# Fitting a helical minibinder to the loops of a cupin

The starting design was a 79-residue minibinder with three helices, the second and third of which lay against a patch of loops on the target, a cupin type-2 domain-containing protein.

Target sequence: MPEQKAVVVTRSSDLQTSGGQTEGMIRQNALVDLTDNICASRMIAKPHSSSAIHHHEDQDTIVFAFSGHGAVVSDGGKKRQELAPGDYALIPAYAEHQEVNDGDEEVVWCIVRSGREPKVCNVEDWGKS

Starting binder: MSLAEYLALIRRALARYRSIPGNGPAAKEAKKELVRLLREAYYAARLERRAGTGDPALNAELSRLNREHNELVERKKQQ

Here is the predicted structure of the unmutated complex.
């Protein structure tokens, strides 16, 4: 008899910092390695912080801005798109980008990615093109 | 250059980076070359996917090599 997977709830109070922290940017796995199709995490960005420039390999990423006013920088560093609480963003597979919080308040984002677990490839800079 | 050709280059660059003790200038230069090759490889992977010619086995290998790269960077930071 095939196993029916249970509904899983991860409590916000139980979230733990995952490895690979950038100064001021905290990533917490919420629903990871549970299903083939999607995984979820929380990002907390302290004021005046930014991530490395990176992409998520073949994973598409949905961002929902829970609180604070952060931004996604993309297109070789030339495009900045701010997210207010309640806004959504799609970061396509392979797209190099950087999360930034240049404001005075903490930013919290809910992040869902395709695949079982988050993949990340950090790059040194916005590249040659 | 194809994704397969980049994977061969990345395997060699990763071995070189691993072989350099510590996190000094030589290690950082080797990391810079490895990161450059990874960036080009993901660009190739994107183009092959868009063209419908992507090979899942090659993409899985690229992801494994990148994970090994991430782990090595973290290990060198602890030194």
């Amino acid at each position: 008899m095939p196993e029916q997977k249970a509904v899983v709830v991860t409590r916000s109070s139980d979230l733990q910092t995952s490895g690979g922290q950038t100064e001021g940017m905290i990533r917490q796995n919420a629903l990871v390695d549970l299903t083939d199709n999607i995984c979820a995490s929380r990002m907390i960005a302290k004021p005046h912080s930014s991530s490395a420039i990176h992409h998520h390999e073949d994973q598409d990423t949905i961002v929902f801005a829970f609180s604070g006013h952060g931004a996604v920088v993309s297109d070789g560093g030339k495009k900045r798109q701010e997210l207010a609480p309640g806004d959504y963003a799609l970061i396509p597979a392979y797209a190099e980008h950087q999360e930034v919080n240049d404001g005075d308040e903490e930013v919290v984002w809910c992040i869902v990615r395709s695949g079982r677990e988050p993949k990340v490839c950090n790059v040194e800079d916005w590249g040659k093109s | 250059m194809s994704l397969a050709e980049y994977l061969a280059l990345i395997r060699r660059a990763l071995a070189r980076y691993r072989s350099i003790p510590g996190n000094g200038p030589a290690a950082k230069e080797a990391k810079k070359e490895l990161v450059r090759l990874l960036r080009e490889a993901y660009y190739a992977a994107r183009l092959e996917r868009r063209a419908g010619t992507g090979d899942p086995a090659l993409n899985a290998e690229l992801s494994r090599l990148n994970r090994e790269h991430n782990e090595l960077v973290e290990r060198k930071k602890q030194q």

On binder helix 2, R39 formed salt bridges with target E96 and D125, and E40 paired with target K128. Binder Y42 sat among target H55, E57, Y94 and C121, while binder A45, R46 and R49 gathered around that same Y94. Helix 3 supplied hydrogen bonds, from S63 and N66 to target E57 and from N66 and N70 to the backbone of target V120.

All structures and outcomes here came from computing and comparing models of the complex, and none was measured.

## The aromatic center of the interface

Round 1 combined V35->S, Y42->F and N66->L in the binder and was predicted to be severely damaging. The variant had no reliable placement on the target. Previously, V35 had touched target E124, Y42 and N66 had both hydrogen-bonded to target E57, and N66 had also held the target backbone. The three effects could not be separated, and the starting design remained the current lead.

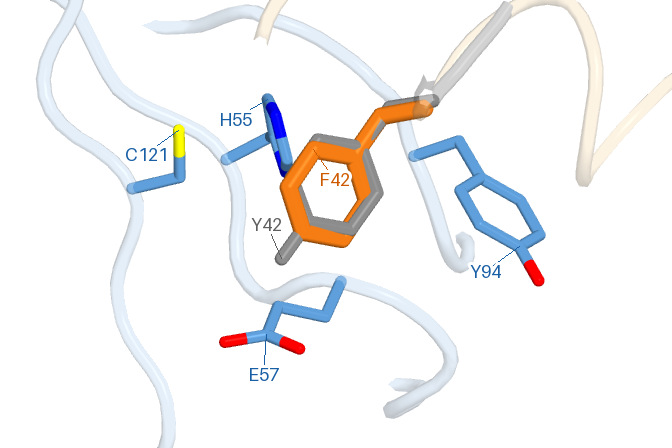
Y42->F laid onto the earlier pose beside target H55, E57, Y94 and C121, with the old side chain gray, the new one orange and target residues blue. Dashes in these pictures mark polar contacts in a single prediction; the description keeps to bonds found in a majority of the models.

In round 2, Y42->F alone was predicted to be advantageous, and the variant became the current lead. Phenylalanine gave up the hydrogen bond to target E57 but still nestled against H55, E57, Y94 and C121. The ring apparently mattered more than the hydroxyl, whose bond may not have repaid the cost of shedding water. This also suggested that round 1's loss involved V35->S, N66->L or both.

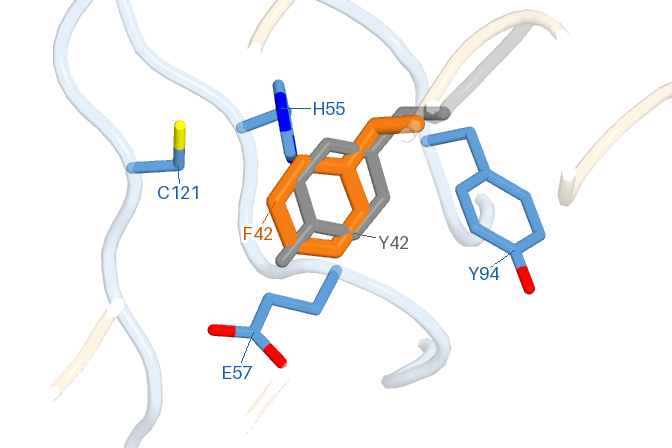
Y42->F among target H55, E57, Y94 and C121.

Round 3 made R46->M, one turn along helix 2, which was predicted to be advantageous and was carried forward. In the current lead, arginine had leaned on target Y94 and hydrogen-bonded to the backbone of target S129. Methionine kept only the Y94 contact, so a flexible, nonpolar chain seemed sufficient to cover that ring.

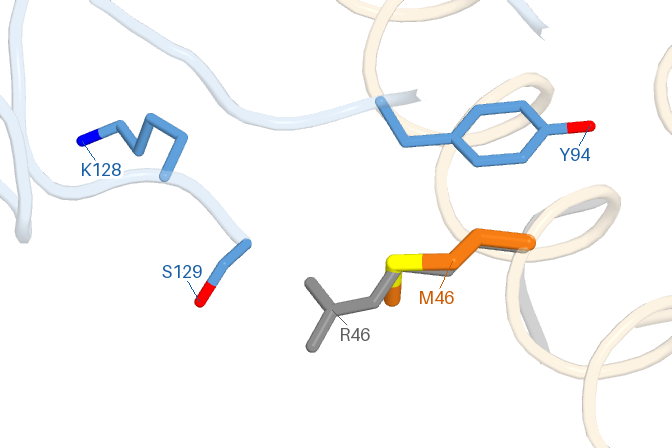
R46->M with target Y94, K128 and S129.

## Polar contacts and the outer helix

The prediction for round 4, S63->R on helix 3, was strongly damaging. Serine had hydrogen-bonded to target E57, and with arginine no dependable complex emerged. Arginine can pair with glutamate, but its long chain probably did not fit a gap that serine could already span.

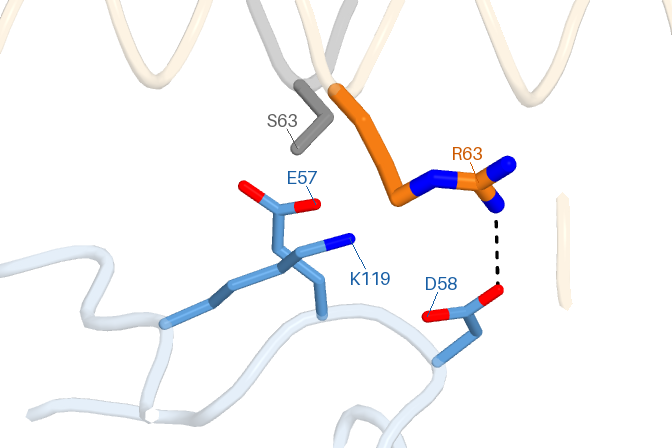
S63->R near target E57, D58 and K119.

Round 5 tried A4->E, which was predicted to be tolerated, with essentially no change. Neither residue made steady contact with the target from this spot on helix 1, which likely explained why the added charge mattered so little. The current lead kept its alanine.

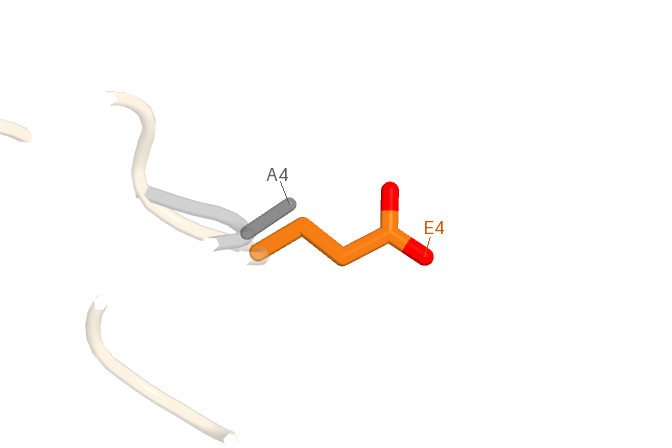
A4->E, with no target residue close enough to draw.

R39->D on helix 2, in round 6, was predicted to be highly damaging. Arginine had bridged to target E96 and D125, rested against V123 and hydrogen-bonded to the D125 backbone. The aspartate variant could not be placed with confidence, plausibly because a short, negative side chain could neither reach nor attract those acids.

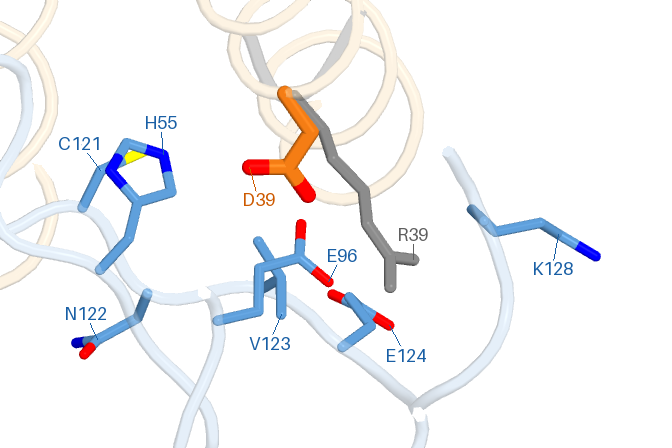
R39->D laid onto the earlier pose, with target residues including E96, V123 and E124.

## Helix 2 and its neighbors, from target Y94 to E124

Round 7 brought together F42->I, M46->E and R49->A, a set predicted to be severely damaging. All three original residues had touched target Y94, and R49 had also hydrogen-bonded to the backbone of target D58. No convincing arrangement remained. Stripping away so much packing around one tyrosine was a likely cause, though no single mutation could be blamed.

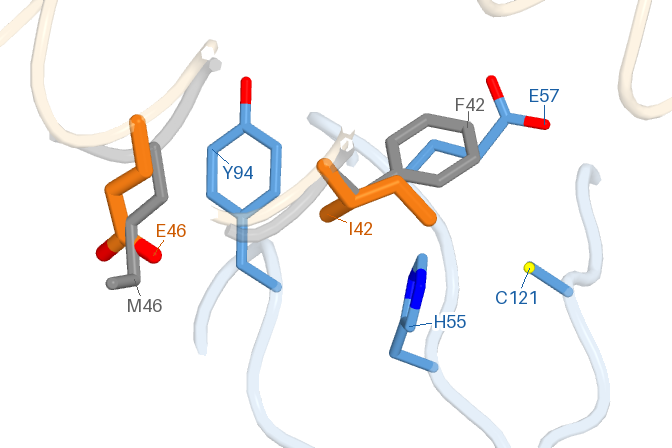
F42->I and M46->E laid onto the earlier pose beside target H55, E57, Y94 and C121.

In round 8, A45->I was predicted to be strongly damaging. Alanine had only grazed target Y94 in the current lead. Isoleucine pressed against it more fully, but binder R49 lost its hydrogen bond to the target D58 backbone. The branched side chain may have wedged this end of the helix away, gaining local contact at the expense of the wider fit.

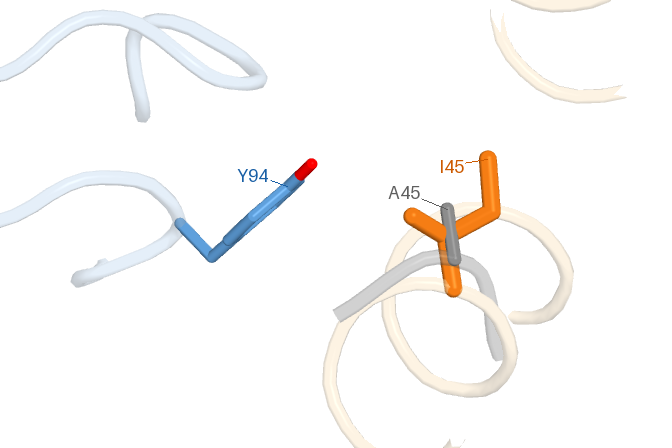
A45->I beside target Y94.

Round 9 combined L38->M, F42->W and N66->Q, and the predicted effect was heavily damaging. Binder positions 38 and 42 both lost touch with target C121. Q66 still reached it but lacked asparagine's bonds to target E57 and V120, and binder N70 also let go of V120. New hydrogen bonds from binder N59 to target D58 and Y94 did not compensate. The longer side chains may together have shifted the binder's seating.

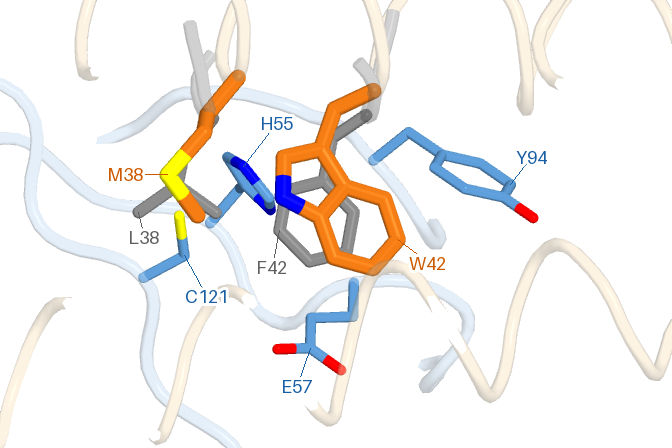
F42->W and L38->M with target H55, E57, Y94 and C121.

K32->A, in round 10, was predicted to be tolerated, performing about as well as the current lead without replacing it. Lysine had rested against target E124, whereas alanine made no lasting contact. That peripheral interaction seemed to contribute little, despite the opposite charges.

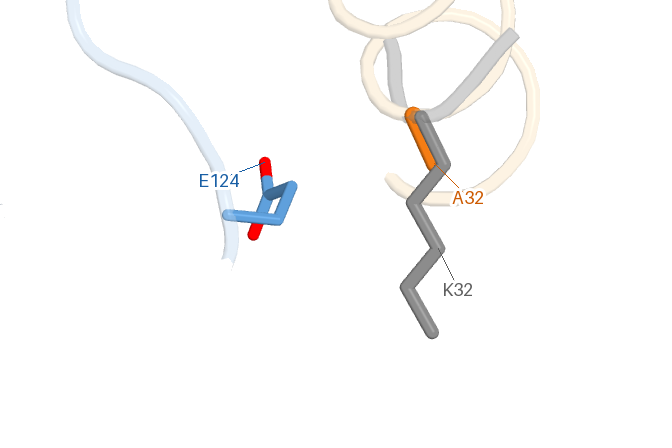
K32->A near target E124.

## The face shared by helices 2 and 3

Round 11 introduced S63->Y, predicted to be severely damaging. The serine that had bonded to target E57 was gone, and the binder's position became uncertain. Tyrosine also offers a hydroxyl, but at the far end of a large ring, which probably put it in the wrong place and crowded the target's loops.

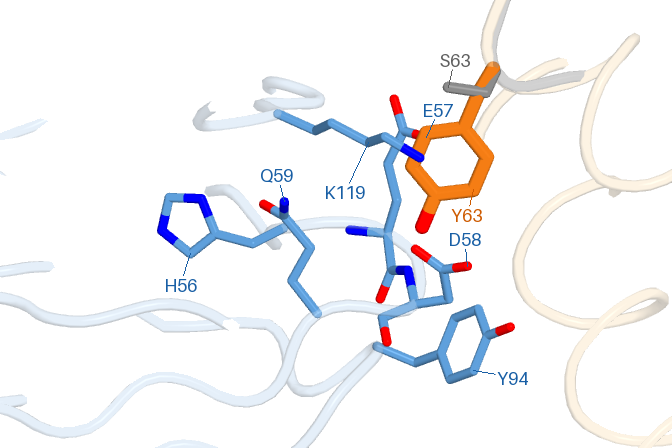
S63->Y laid onto the earlier pose, with target residues including E57, D58 and K119.

For round 12, the combination of F42->W, Y43->T and A45->E was predicted to be damaging, though less drastically. W42 retained all four of phenylalanine's target partners, and position 43 had no steady contact before or after. E45 touched and hydrogen-bonded to target Y94 but brought a negative charge close to target D58. Binder R49 left Y94 and traded its backbone bond to D58 for a salt bridge, while binder N59 gained a bond to D58. Charge repulsion or added bulk could have outweighed the gains.

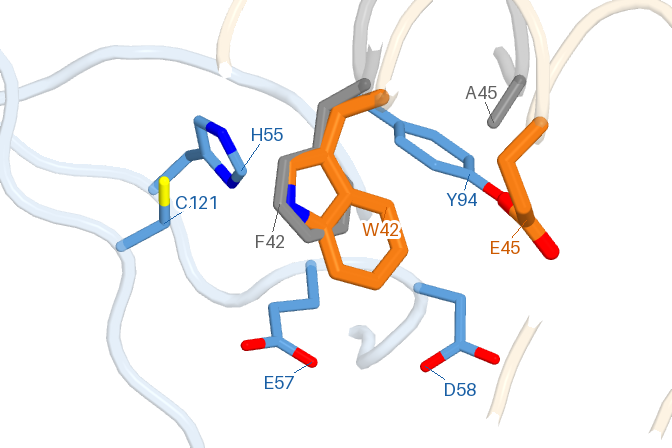
F42->W and A45->E with target H55, E57, D58, Y94 and C121.

Round 13 made F42->L, N66->D and E74->W, together predicted to be highly damaging. No trustworthy complex was obtained. Leucine removed the central aromatic ring, and aspartate put an acid where asparagine had donated a hydrogen bond to target E57. Either was a plausible cause. Binder E74 had only brushed target G20, but a role for the bulky tryptophan could not be excluded.

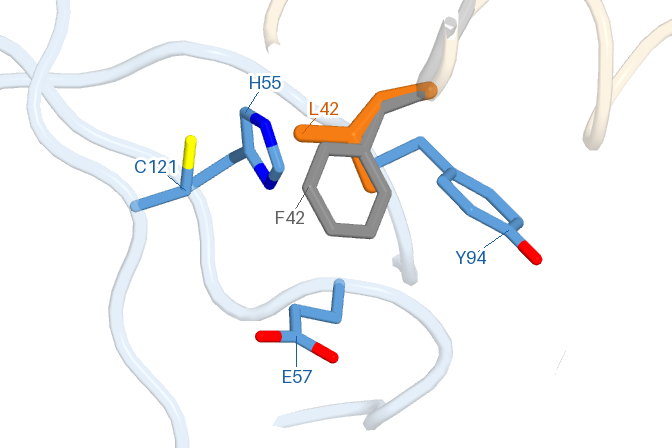
F42->L laid onto the earlier pose among target H55, E57, Y94 and C121.

In round 14, A45->I, M46->V and N70->V were predicted to be strongly damaging. I45 and V46 both contacted target Y94, yet binder R49 lost its bond to the target D58 backbone, just as it had with A45->I alone. Valine at position 70 could not reproduce asparagine's hydrogen bond and scarcely reached target V120. Given round 8, the isoleucine might have been enough to cause the drop.

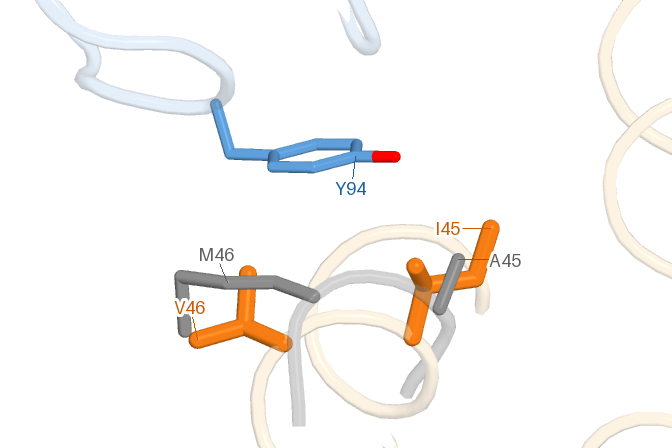
M46->V and A45->I beside target Y94.

## The target's acidic side chains and exposed backbone

Round 15 combined L34->V, G54->A and R67->K and was predicted to be advantageous, so all three entered the current lead. Position 34 on helix 2 and position 54 in the following loop had no steady target contact in either form. On helix 3, R67 had only skimmed target E117, whereas K67 formed a salt bridge with it. That pairing offered the most visible explanation, but the other two mutations might have helped through the binder's own fold, and none was tested alone.

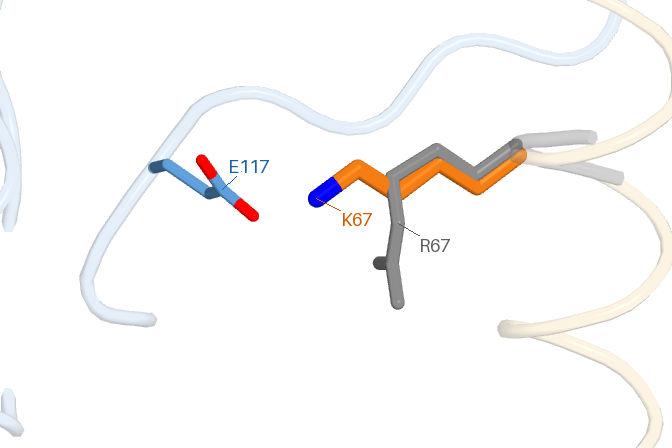
R67->K beside target E117.

S63->N, in round 16, was predicted to be severely damaging. Asparagine could in principle have replaced serine's hydrogen bond to target E57, yet the variant found no well-defined position. Taken with the arginine and tyrosine results, this suggested that even a modest increase in size was too much here.

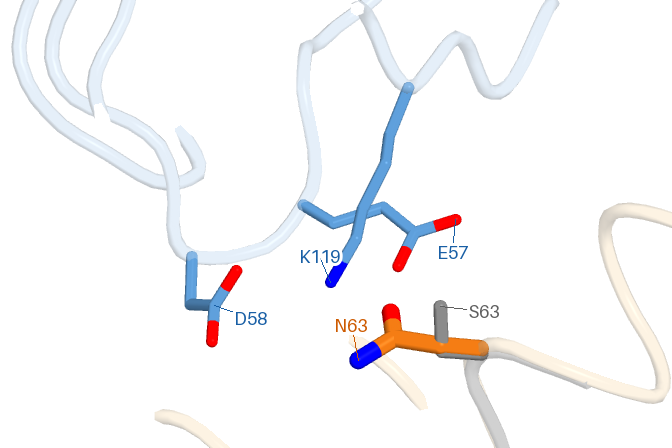
S63->N near target E57, D58 and K119.

Round 17 tested R39->V, with a strongly damaging predicted result. Arginine had been pairing with target E96 and D125 and bonding to the backbone of D125 and W126. Valine could do none of this, and the complex was no longer reliably modelled. Since a neutral replacement fared badly too, round 6 probably reflected the loss of arginine's interactions and not just repulsion.

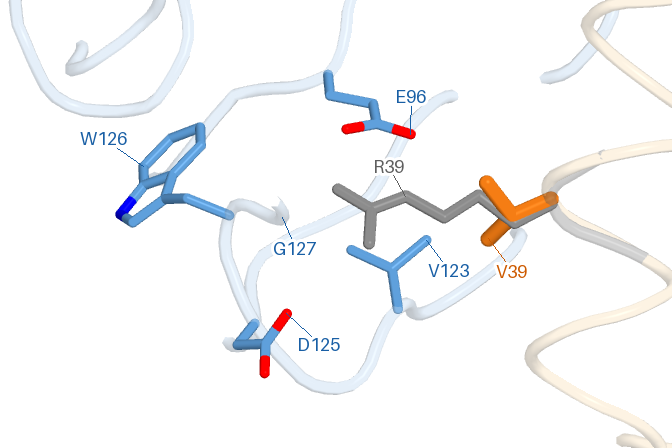
R39->V laid onto the earlier pose near target E96, V123, D125, W126 and G127.

In round 18, N66->F was predicted to be highly damaging. Asparagine had linked target E57 and the V120 backbone while lying against C121. With phenylalanine, the binder had no clear placement, likely because a large nonpolar ring left both polar partners unsatisfied.

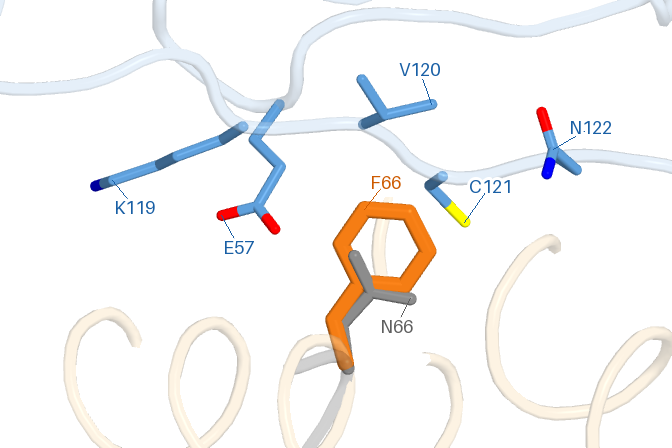
N66->F laid onto the earlier pose, with target residues including E57, V120 and C121.

## What this target wants from a binder

The best design overall came from round 15. It carried L34->V, Y42->F, R46->M, G54->A and R67->K, ranked far above the start in the predictions, and had a confidently modelled interface.

Final binder: MSLAEYLALIRRALARYRSIPGNGPAAKEAKKEVVRLLREAFYAAMLERRAGTADPALNAELSRLNKEHNELVERKKQQ

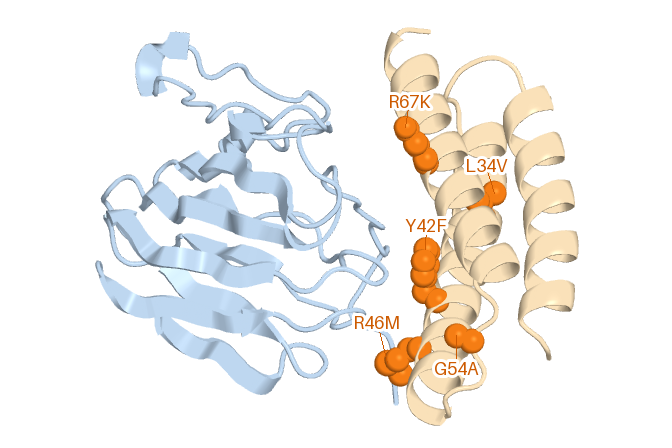
The whole final complex, with the target pale blue, the binder pale orange and side chains that differ from the start as orange spheres.

On binder helix 2, the predictions favored arginine at 39 to engage target E96, D125 and the nearby backbone, and phenylalanine at 42 to sit among target H55, E57, Y94 and C121. Around target Y94, they favored a small alanine at binder position 45 and methionine at 46, with binder R49 free to reach the target D58 backbone.

On helix 3, they favored short polar side chains: serine at 63 for target E57, and asparagine at 66 for target E57 and the V120 backbone. Binder N70, also bonded to that backbone, and binder K67, paired with target E117, belonged to the preferred arrangement, though both positions were varied only in combinations.

Binder positions 4 and 32 each accepted a substitution with little predicted effect. The predictions argued against removing the arginine at 39, adding bulk at 45 or 63, and replacing the amide at 66 with a hydrophobic group.